# Variants of a minibinder against Ephrin-B2

Ephrin-B2 target: MAVRRDSVWKYCWGVLMVLCRTAISRSIVLEPIYWNSSNSKFLPGQGLVLYPQIGDKLDIICPKVDSKTVGQYEYYKVYMVDKDQADRCTIKKENTPLLNCARPDQDVKFTIKFQEFSPNLWGLEFQKNRDYYIISTSNGSLEGLDNQEGGVCQTRAMKILMKVGQDASSAGSTRHNDPTRRPELEAGTNGRSSTTSPFVKPNPGIAA

Starting binder: QIKKFIIMEKIVYTIKRELFSQVRNIRREINRELGIIPENPFEDNPLDNYLADILDKITEIIRNILMIIILLQ

Predicted complex (target, then binder):
């Protein structure tokens, strides 16, 4: 007997599942982020929260001076940091900036590829269900470009929280049983969680 | 069946990690032999994009093979 009837059914179902998976999988280019103090997407006390999926791409774009620019150019170094650095708005000397906004007349950007692994020795790598942080401790001026603490991270909430592989809408769809968003003011959070941080208000006036 | 696919995804992740790691090791060795020192490690590189695309496709082929094996068991 070359093939049994129940084996043919399982084979066909397996092939169908493989075909469905390949047809559904897709990545997108996220809306670009303009790194300037006039960007209202950086919410006071919160910053900007994104929910990238593995495979997505995101451009972070430096300010540029053109004939319509009213204010002075804004100088920034933009870093990927850990949660503690983002909470304190600090960087270390060994941190290398992702983006150096110091060329007012040029188009400067950095493209983040949300890939799990990079073939580059120093490439960024992301894990599903992990949080990642981008900040700038620059204050916008050339003199404050190399500041190692505070800056627009503290004063303007210019920070990005990227909740990779997480669903922005999941709370609504799964909450009919127990919507636990509000029961206690983050009382159980001790900073032990490495991937999911509640948006406890970044403290813009006190960070040292 | 669901538990088998969860285990399969962990295996695929491990294989993908090792595949990319070996490519990085080869690139490190080549850079050392040629004396190449990157000035900006985060700078976008078309070769990195090409390699990542190829390795992702290889990973998906492996995933599909494992999925078929599980369903035929």
């Amino acid at each position: 007997m070359a093939v049994r009837r129940d084996s043919v059914w399982k084979y066909c179902w397996g092939v169908l599942m493989v075909l469905c998976r390949t047809a559904i999988s897709r990545s997108i280019v996220l809306e670009p982020i303009y790194w300037n103090s006039s960007n209202s997407k950086f919410l006071p006390g919160q910053g900007l929260v994104l929910y990238p999926q593995i495979g997505d791409k995101l451009d972070i774009i430096c300010p540029k001076v053109d004939s319509k620019t009213v204010g002075q150019y804004e100088y920034y170094k933009v870093y990927m940091v850990d949660k503690d650095q983002a909470d304190r708005c600090t960087i270390k000397k060994e941190n290398t900036p992702l983006l150096n906004c110091a060329r007012p007349d040029q188009d400067v950007k950095f493209t983040i590829k949300f890939q799990e692994f990079s073939p580059n020795l120093w490439g960024l790598e992301f894990q599903k269900n992990r949080d990642y942080y981008i900040i700038s401790t620059s204050n916008g001026s050339l003199e404050g470009l190399d500041n190692q603490e505070g800056g627009v991270c503290q004063t303007r909430a210019m920070k990005i929280l990227m909740k990779v592989g997480q669903d922005a809408s999941s709370a609504g769809s799964t909450r009919h049983n127990d919507p636990t968003r509000r029961p206690e003011l983050e009382a159980g959070t001790n900073g032990r969680s490495s991937t999911t941080s509640p948006f406890v208000k970044p403290n813009p006036g006190i960070a040292a | 069946q669901i538990k088998k696919f969860i285990i399969m995804e962990k295996i695929v992740y491990t294989i993908k990690r090792e595949l990319f790691s070996q490519v990085r090791n080869i690139r490190r060795e080549i850079n050392r032999e040629l004396g190449i020192i990157p000035e900006n490690p985060f700078e976008d590189n078309p070769l990195d994009n090409y390699l990542a695309d190829i390795l992702d496709k290889i990973t998906e082929i492996i995933r599909n093979i494992l999925m078929i094996i599980i369903l035929l068991q």

All structures and binding outcomes here were computed rather than measured, and may be mistaken.

## M67W

The M67W variant was compared with the starting design, its parent, and predicted to bind equally well. M67, in the binder's second helix, rested against target V18, whereas tryptophan found no lasting partner. That contact seemed dispensable, and the parent was kept.

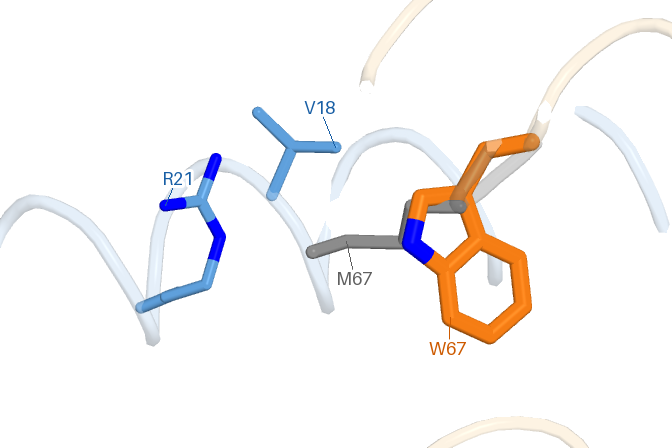
M67W near target V18 and R21, with the old side chain gray, the new one orange and target residues blue. Dashes in these pictures mark polar contacts in a single prediction; the text counts only contacts that most of the models share.

## R17K/R63Q

After R17K/R63Q, predicted affinity was higher. In the first helix, K17 lay against target F117 just as arginine had. In the second, Q63 kept contact with target R21 without placing a positive charge beside it. Relief of repulsion was a plausible cause, although neither mutation was tested alone. This variant became the parent.

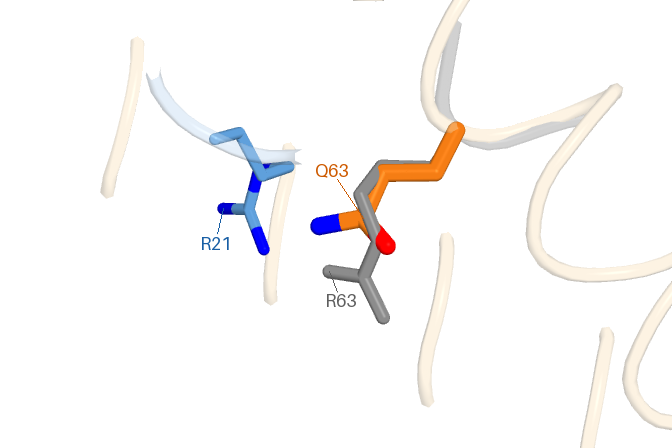
R63Q beside target R21.

## F20D

Adding F20D was expected to make binding far weaker. The parent's first-helix F20 covered target F117, S118 and P119, and the variant could not be placed reliably on the target. A small, charged side chain probably suited this largely nonpolar patch poorly.

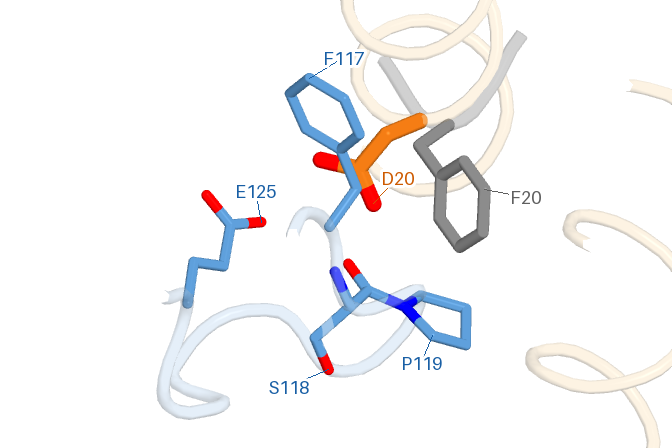
F20D laid onto the parent's pose, with target F117, S118, P119 and E125.

## D48T

The D48T variant was predicted to bind less avidly than the parent. D48, in the second helix, touched target N120, and threonine touched both N120 and P119. These contacts did not explain the decline.

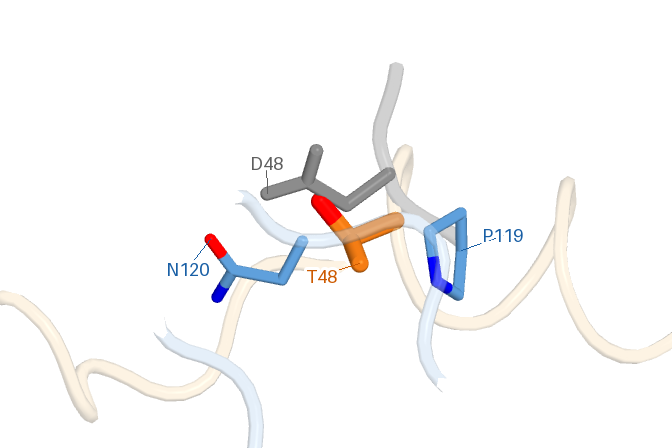
D48T with target P119 and N120.

## Y13Q/K17W

With Y13Q/K17W, modelled binding was poorer. Binder Y13 had met target E116 and F117, while glutamine reached only F117. Position 17 stayed against F117, and binder R27 lost its hydrogen bond to the backbone of target P119. Losing the tyrosine ring or accommodating a bulky tryptophan could have been responsible.

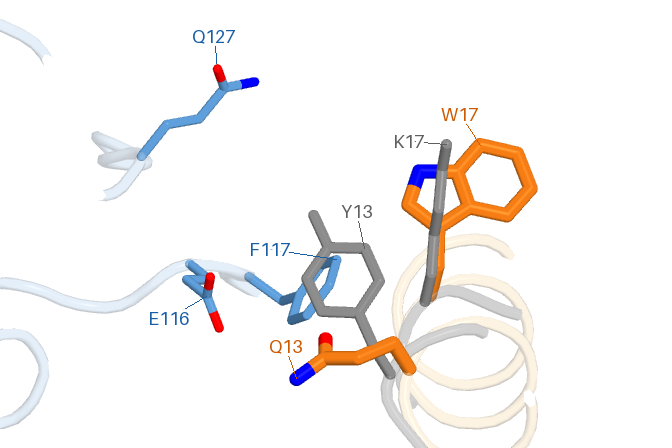
Y13Q/K17W with target E116, F117 and Q127.

## N64D

Set against the parent, N64D was predicted to bind worse. This second-helix position kept its contact with target V18 and gained a salt bridge to target R21, but binder D44 lost its bridge to target K113. The new charge pair may not have repaid that loss, or the cost of drawing water away from aspartate.

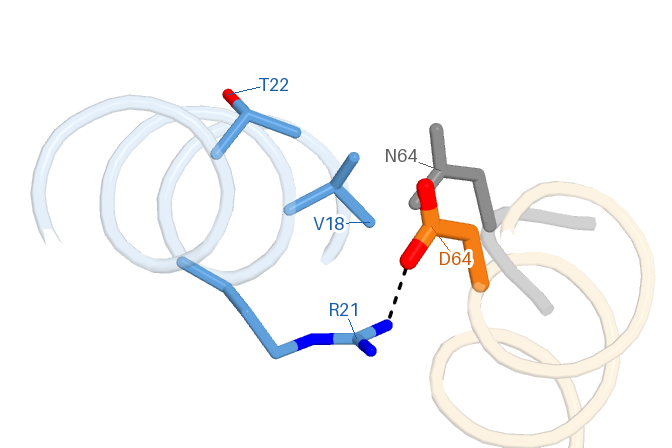
N64D with target V18, R21 and T22.

## R24N

After R24N, computed affinity was lower. From the first helix, R24 had hydrogen-bonded to the backbone of target S118, lain along P119, N120 and L121, and formed a salt bridge with E125. The variant gave no trustworthy bound structure. Asparagine presumably lacked the reach and charge to do all three jobs.

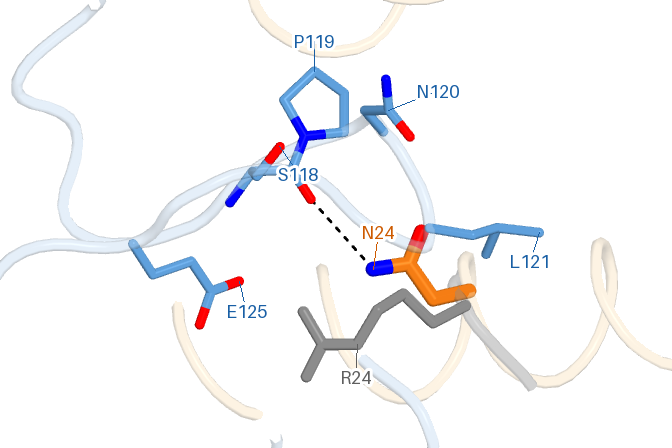
R24N with target S118 through L121 and E125.

## D48Y

Introducing D48Y was expected to leave binding about the same. Tyrosine touched target P119 instead of N120, and binder R27 gained a hydrogen bond to N120. Meanwhile, binder F42, N49 and L51 lost contacts with target P97, K113 and P119, respectively. Gains and losses may have balanced, and D48 was retained.

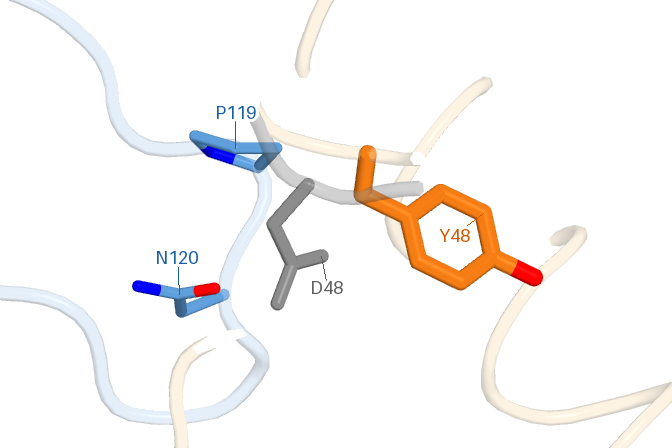
D48Y with target P119 and N120.

## L71D

The L71D variant was predicted to hold the target less tightly than the parent did. L71, near the end of the second helix, sat against target G14, while aspartate made no stable contact. Glycine leaves a shallow spot on a helix, which leucine probably covered better than a charged group could.

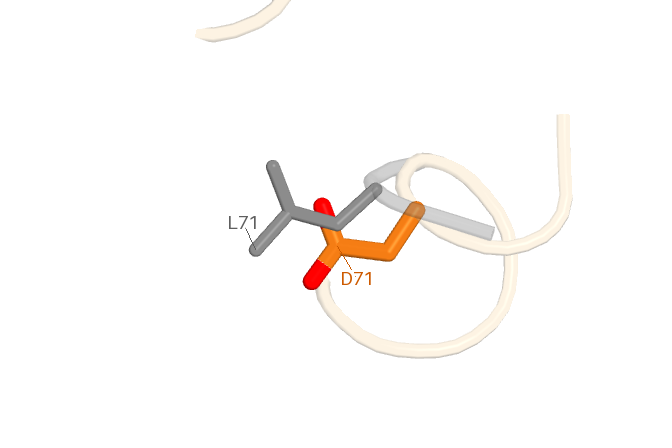
L71D with the parent laid onto the variant's pose and no target residue near enough to draw.

## F20L

With F20L, modelled binding was far poorer. No dependable arrangement of the complex emerged once the ring that had covered target F117, S118 and P119 was gone. Since leucine and aspartate both fared badly, hydrophobicity alone seemed insufficient, and the broad, flat shape of phenylalanine probably mattered.

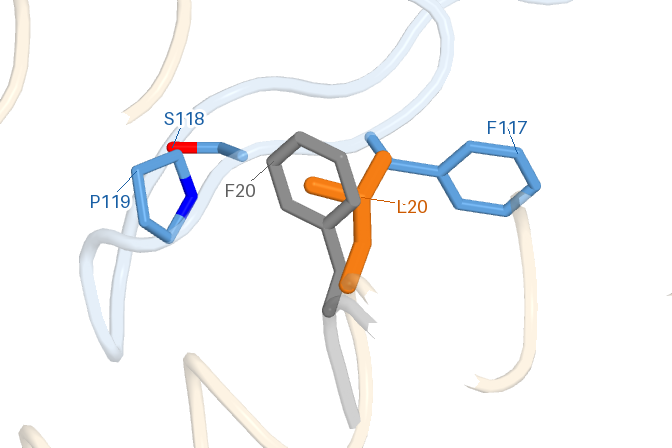
F20L with target F117, S118 and P119.

## N49L

Compared with the parent, N49L was predicted to bind far better. In the second helix, asparagine's hydrogen bond to target K113 gave way to leucine packing against that lysine. Binder D53 gained salt bridges to target K57 and K113, and binder D44 traded its K113 bridge for a hydrogen bond to target Q115. Binder R27 and R28 lost contacts with target P119 and L121.

Lysine has a nonpolar stem and a charged tip, so leucine may have covered the stem while leaving the tip to D53. This variant became the parent.

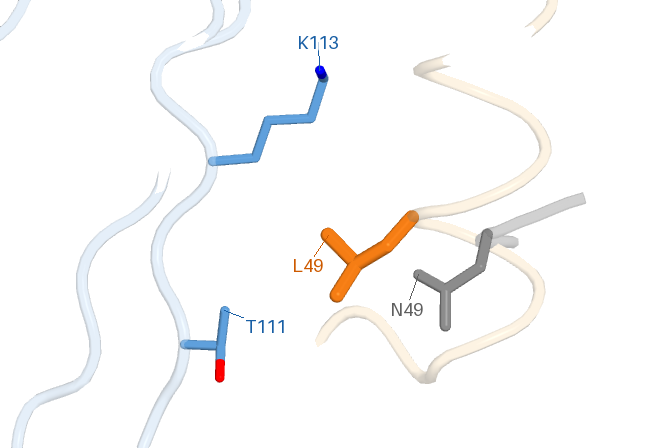
N49L with target T111 and K113.

## D44L

After D44L, predicted affinity was essentially unchanged. D44, in the binder's loop, had hydrogen-bonded to target Q115, whereas leucine only grazed K113, Q115 and S118. Farther away, binder I68 and L72 gained contacts with target G14 and K10. The hydrogen bond appeared expendable, but the mutation was not kept.

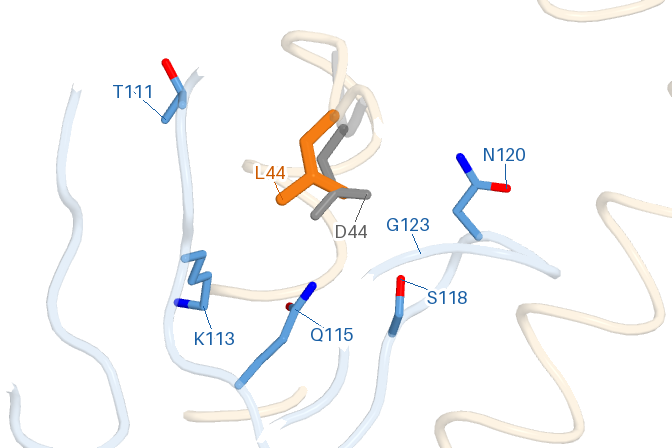
D44L among target residues including K113, Q115 and S118.

## A52S

Adding A52S was expected to tighten binding. Like alanine, serine at this second-helix position fitted against target K113 and P119. It added hydrogen bonds to target K113 and Q115, plus a backbone hydrogen bond with K113. Elsewhere, binder E43 reached target F110, binder D44 bonded to target S118, and binder L71 left target G14. The small hydroxyl probably satisfied nearby polar groups without crowding them. A52S was carried forward.

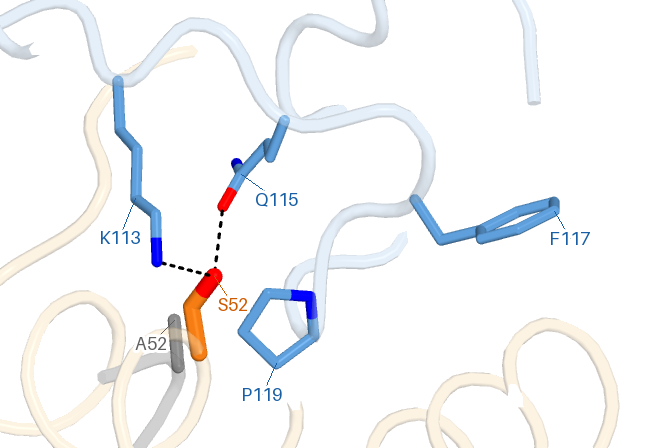
A52S with target K113, Q115, F117 and P119.

## K16H

The K16H variant was predicted to bind about as well as the parent. Histidine preserved this first-helix position's contact with target F117 but lost the salt bridge to E116, suggesting that the bridge contributed little. The parent stayed unchanged.

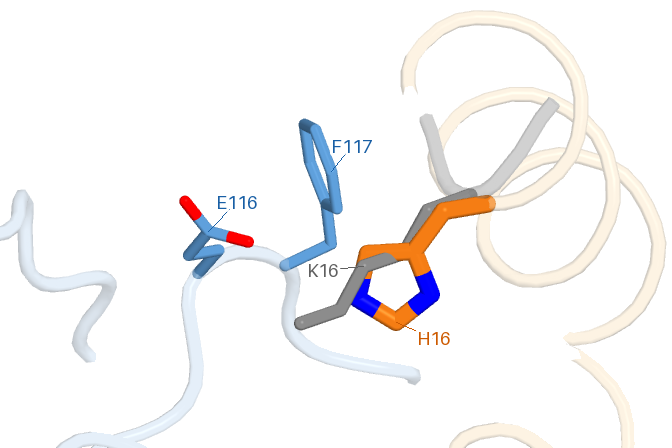
K16H with target E116 and F117.

## D53Q

With D53Q, computed binding was poorer. D53 had bridged target K57 and K113, while neutral glutamine held on to neither. Binder R24 and R27 gained hydrogen bonds to the target backbone, but binder K16 and D44 lost their links to target E116 and Q115. A negative charge between the two target lysines seemed valuable.

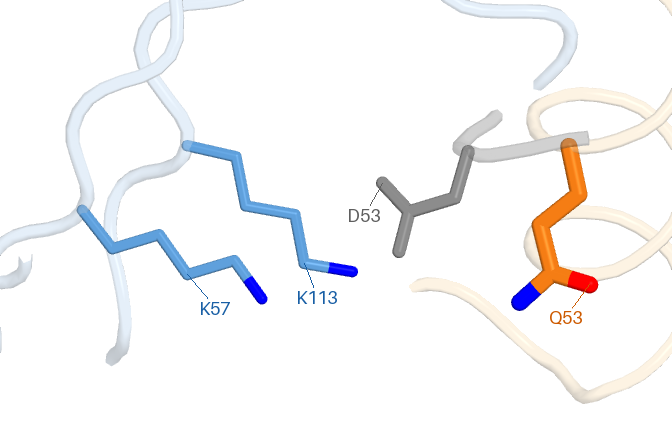
D53Q with target K57 and K113.

## F20L/P41A

Weighed against the parent, F20L/P41A was predicted to bind far worse. L20 still met target F117 but no longer reached S118 or P119. In the binder's loop, A41 kept proline's backbone hydrogen bond to target N120 and its contact with W122, although other contacts shifted. F20L was the likelier cause, given its effect alone in an earlier parent; P41A was never isolated.

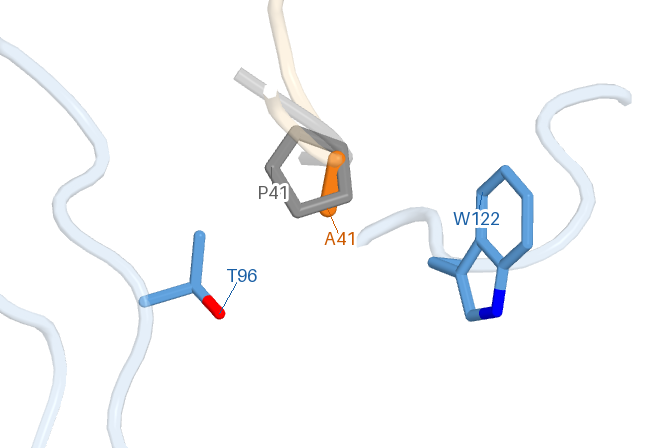
P41A with target T96 and W122.

## D44F/M67I

After D44F/M67I, modelled affinity was about the same. F44 lost aspartate's hydrogen bonds to target Q115 and S118 and found no regular partner. I67 settled against target V18 and R21, which methionine had only brushed. Among other shifts, binder N45 gained contacts with target F110 and T111 as binder E43 lost its own with F110 and N120. The mutations may have cancelled or each done little, and neither was kept.

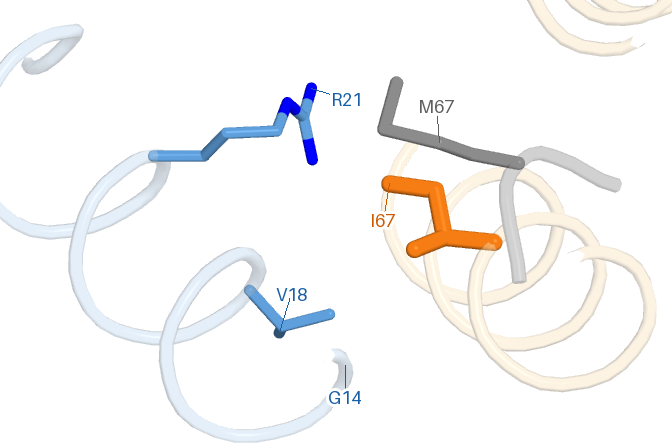
M67I with target G14, V18 and R21.

## R17K/N49L/A52S/R63Q

The best design of the series carried R17K/N49L/A52S/R63Q. It was predicted to bind far better than the start, with a confidently modelled interface.

Final binder: QIKKFIIMEKIVYTIKKELFSQVRNIRREINRELGIIPENPFEDNPLDLYLSDILDKITEIIQNILMIIILLQ

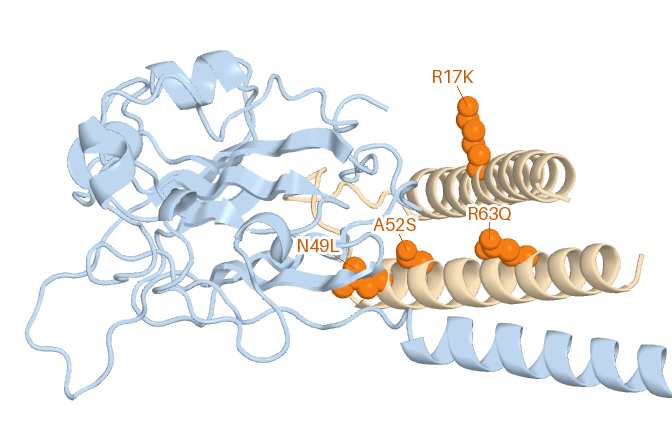
The final complex, with the target pale blue, the binder pale orange and side chains that differ from the start as orange spheres.

## What Ephrin-B2 wanted from a binder

Along the target loop from F117 to E125, the predictions favored an aromatic ring at binder position 20 and a long, positive arginine at 24. Around target K113, they favored nonpolar leucine at 49, small, hydrogen-bonding serine at 52 and negative aspartate at 53, which also reached target K57. Neutral glutamine at 63 appeared to suit target R21, though it was tested only alongside R17K. Binder F42 covered a largely hydrophobic patch including target L98, F110 and L124, but was never varied.

The predictions argued most strongly against replacing binder F20, even with leucine. They also disfavored shortening R24, neutralizing D53, placing aspartate at 64 or 71, and making D48T or Y13Q/K17W. Binder positions 16, 44 and 67 tolerated the substitutions tried, as 48 did tyrosine, but without any predicted gain.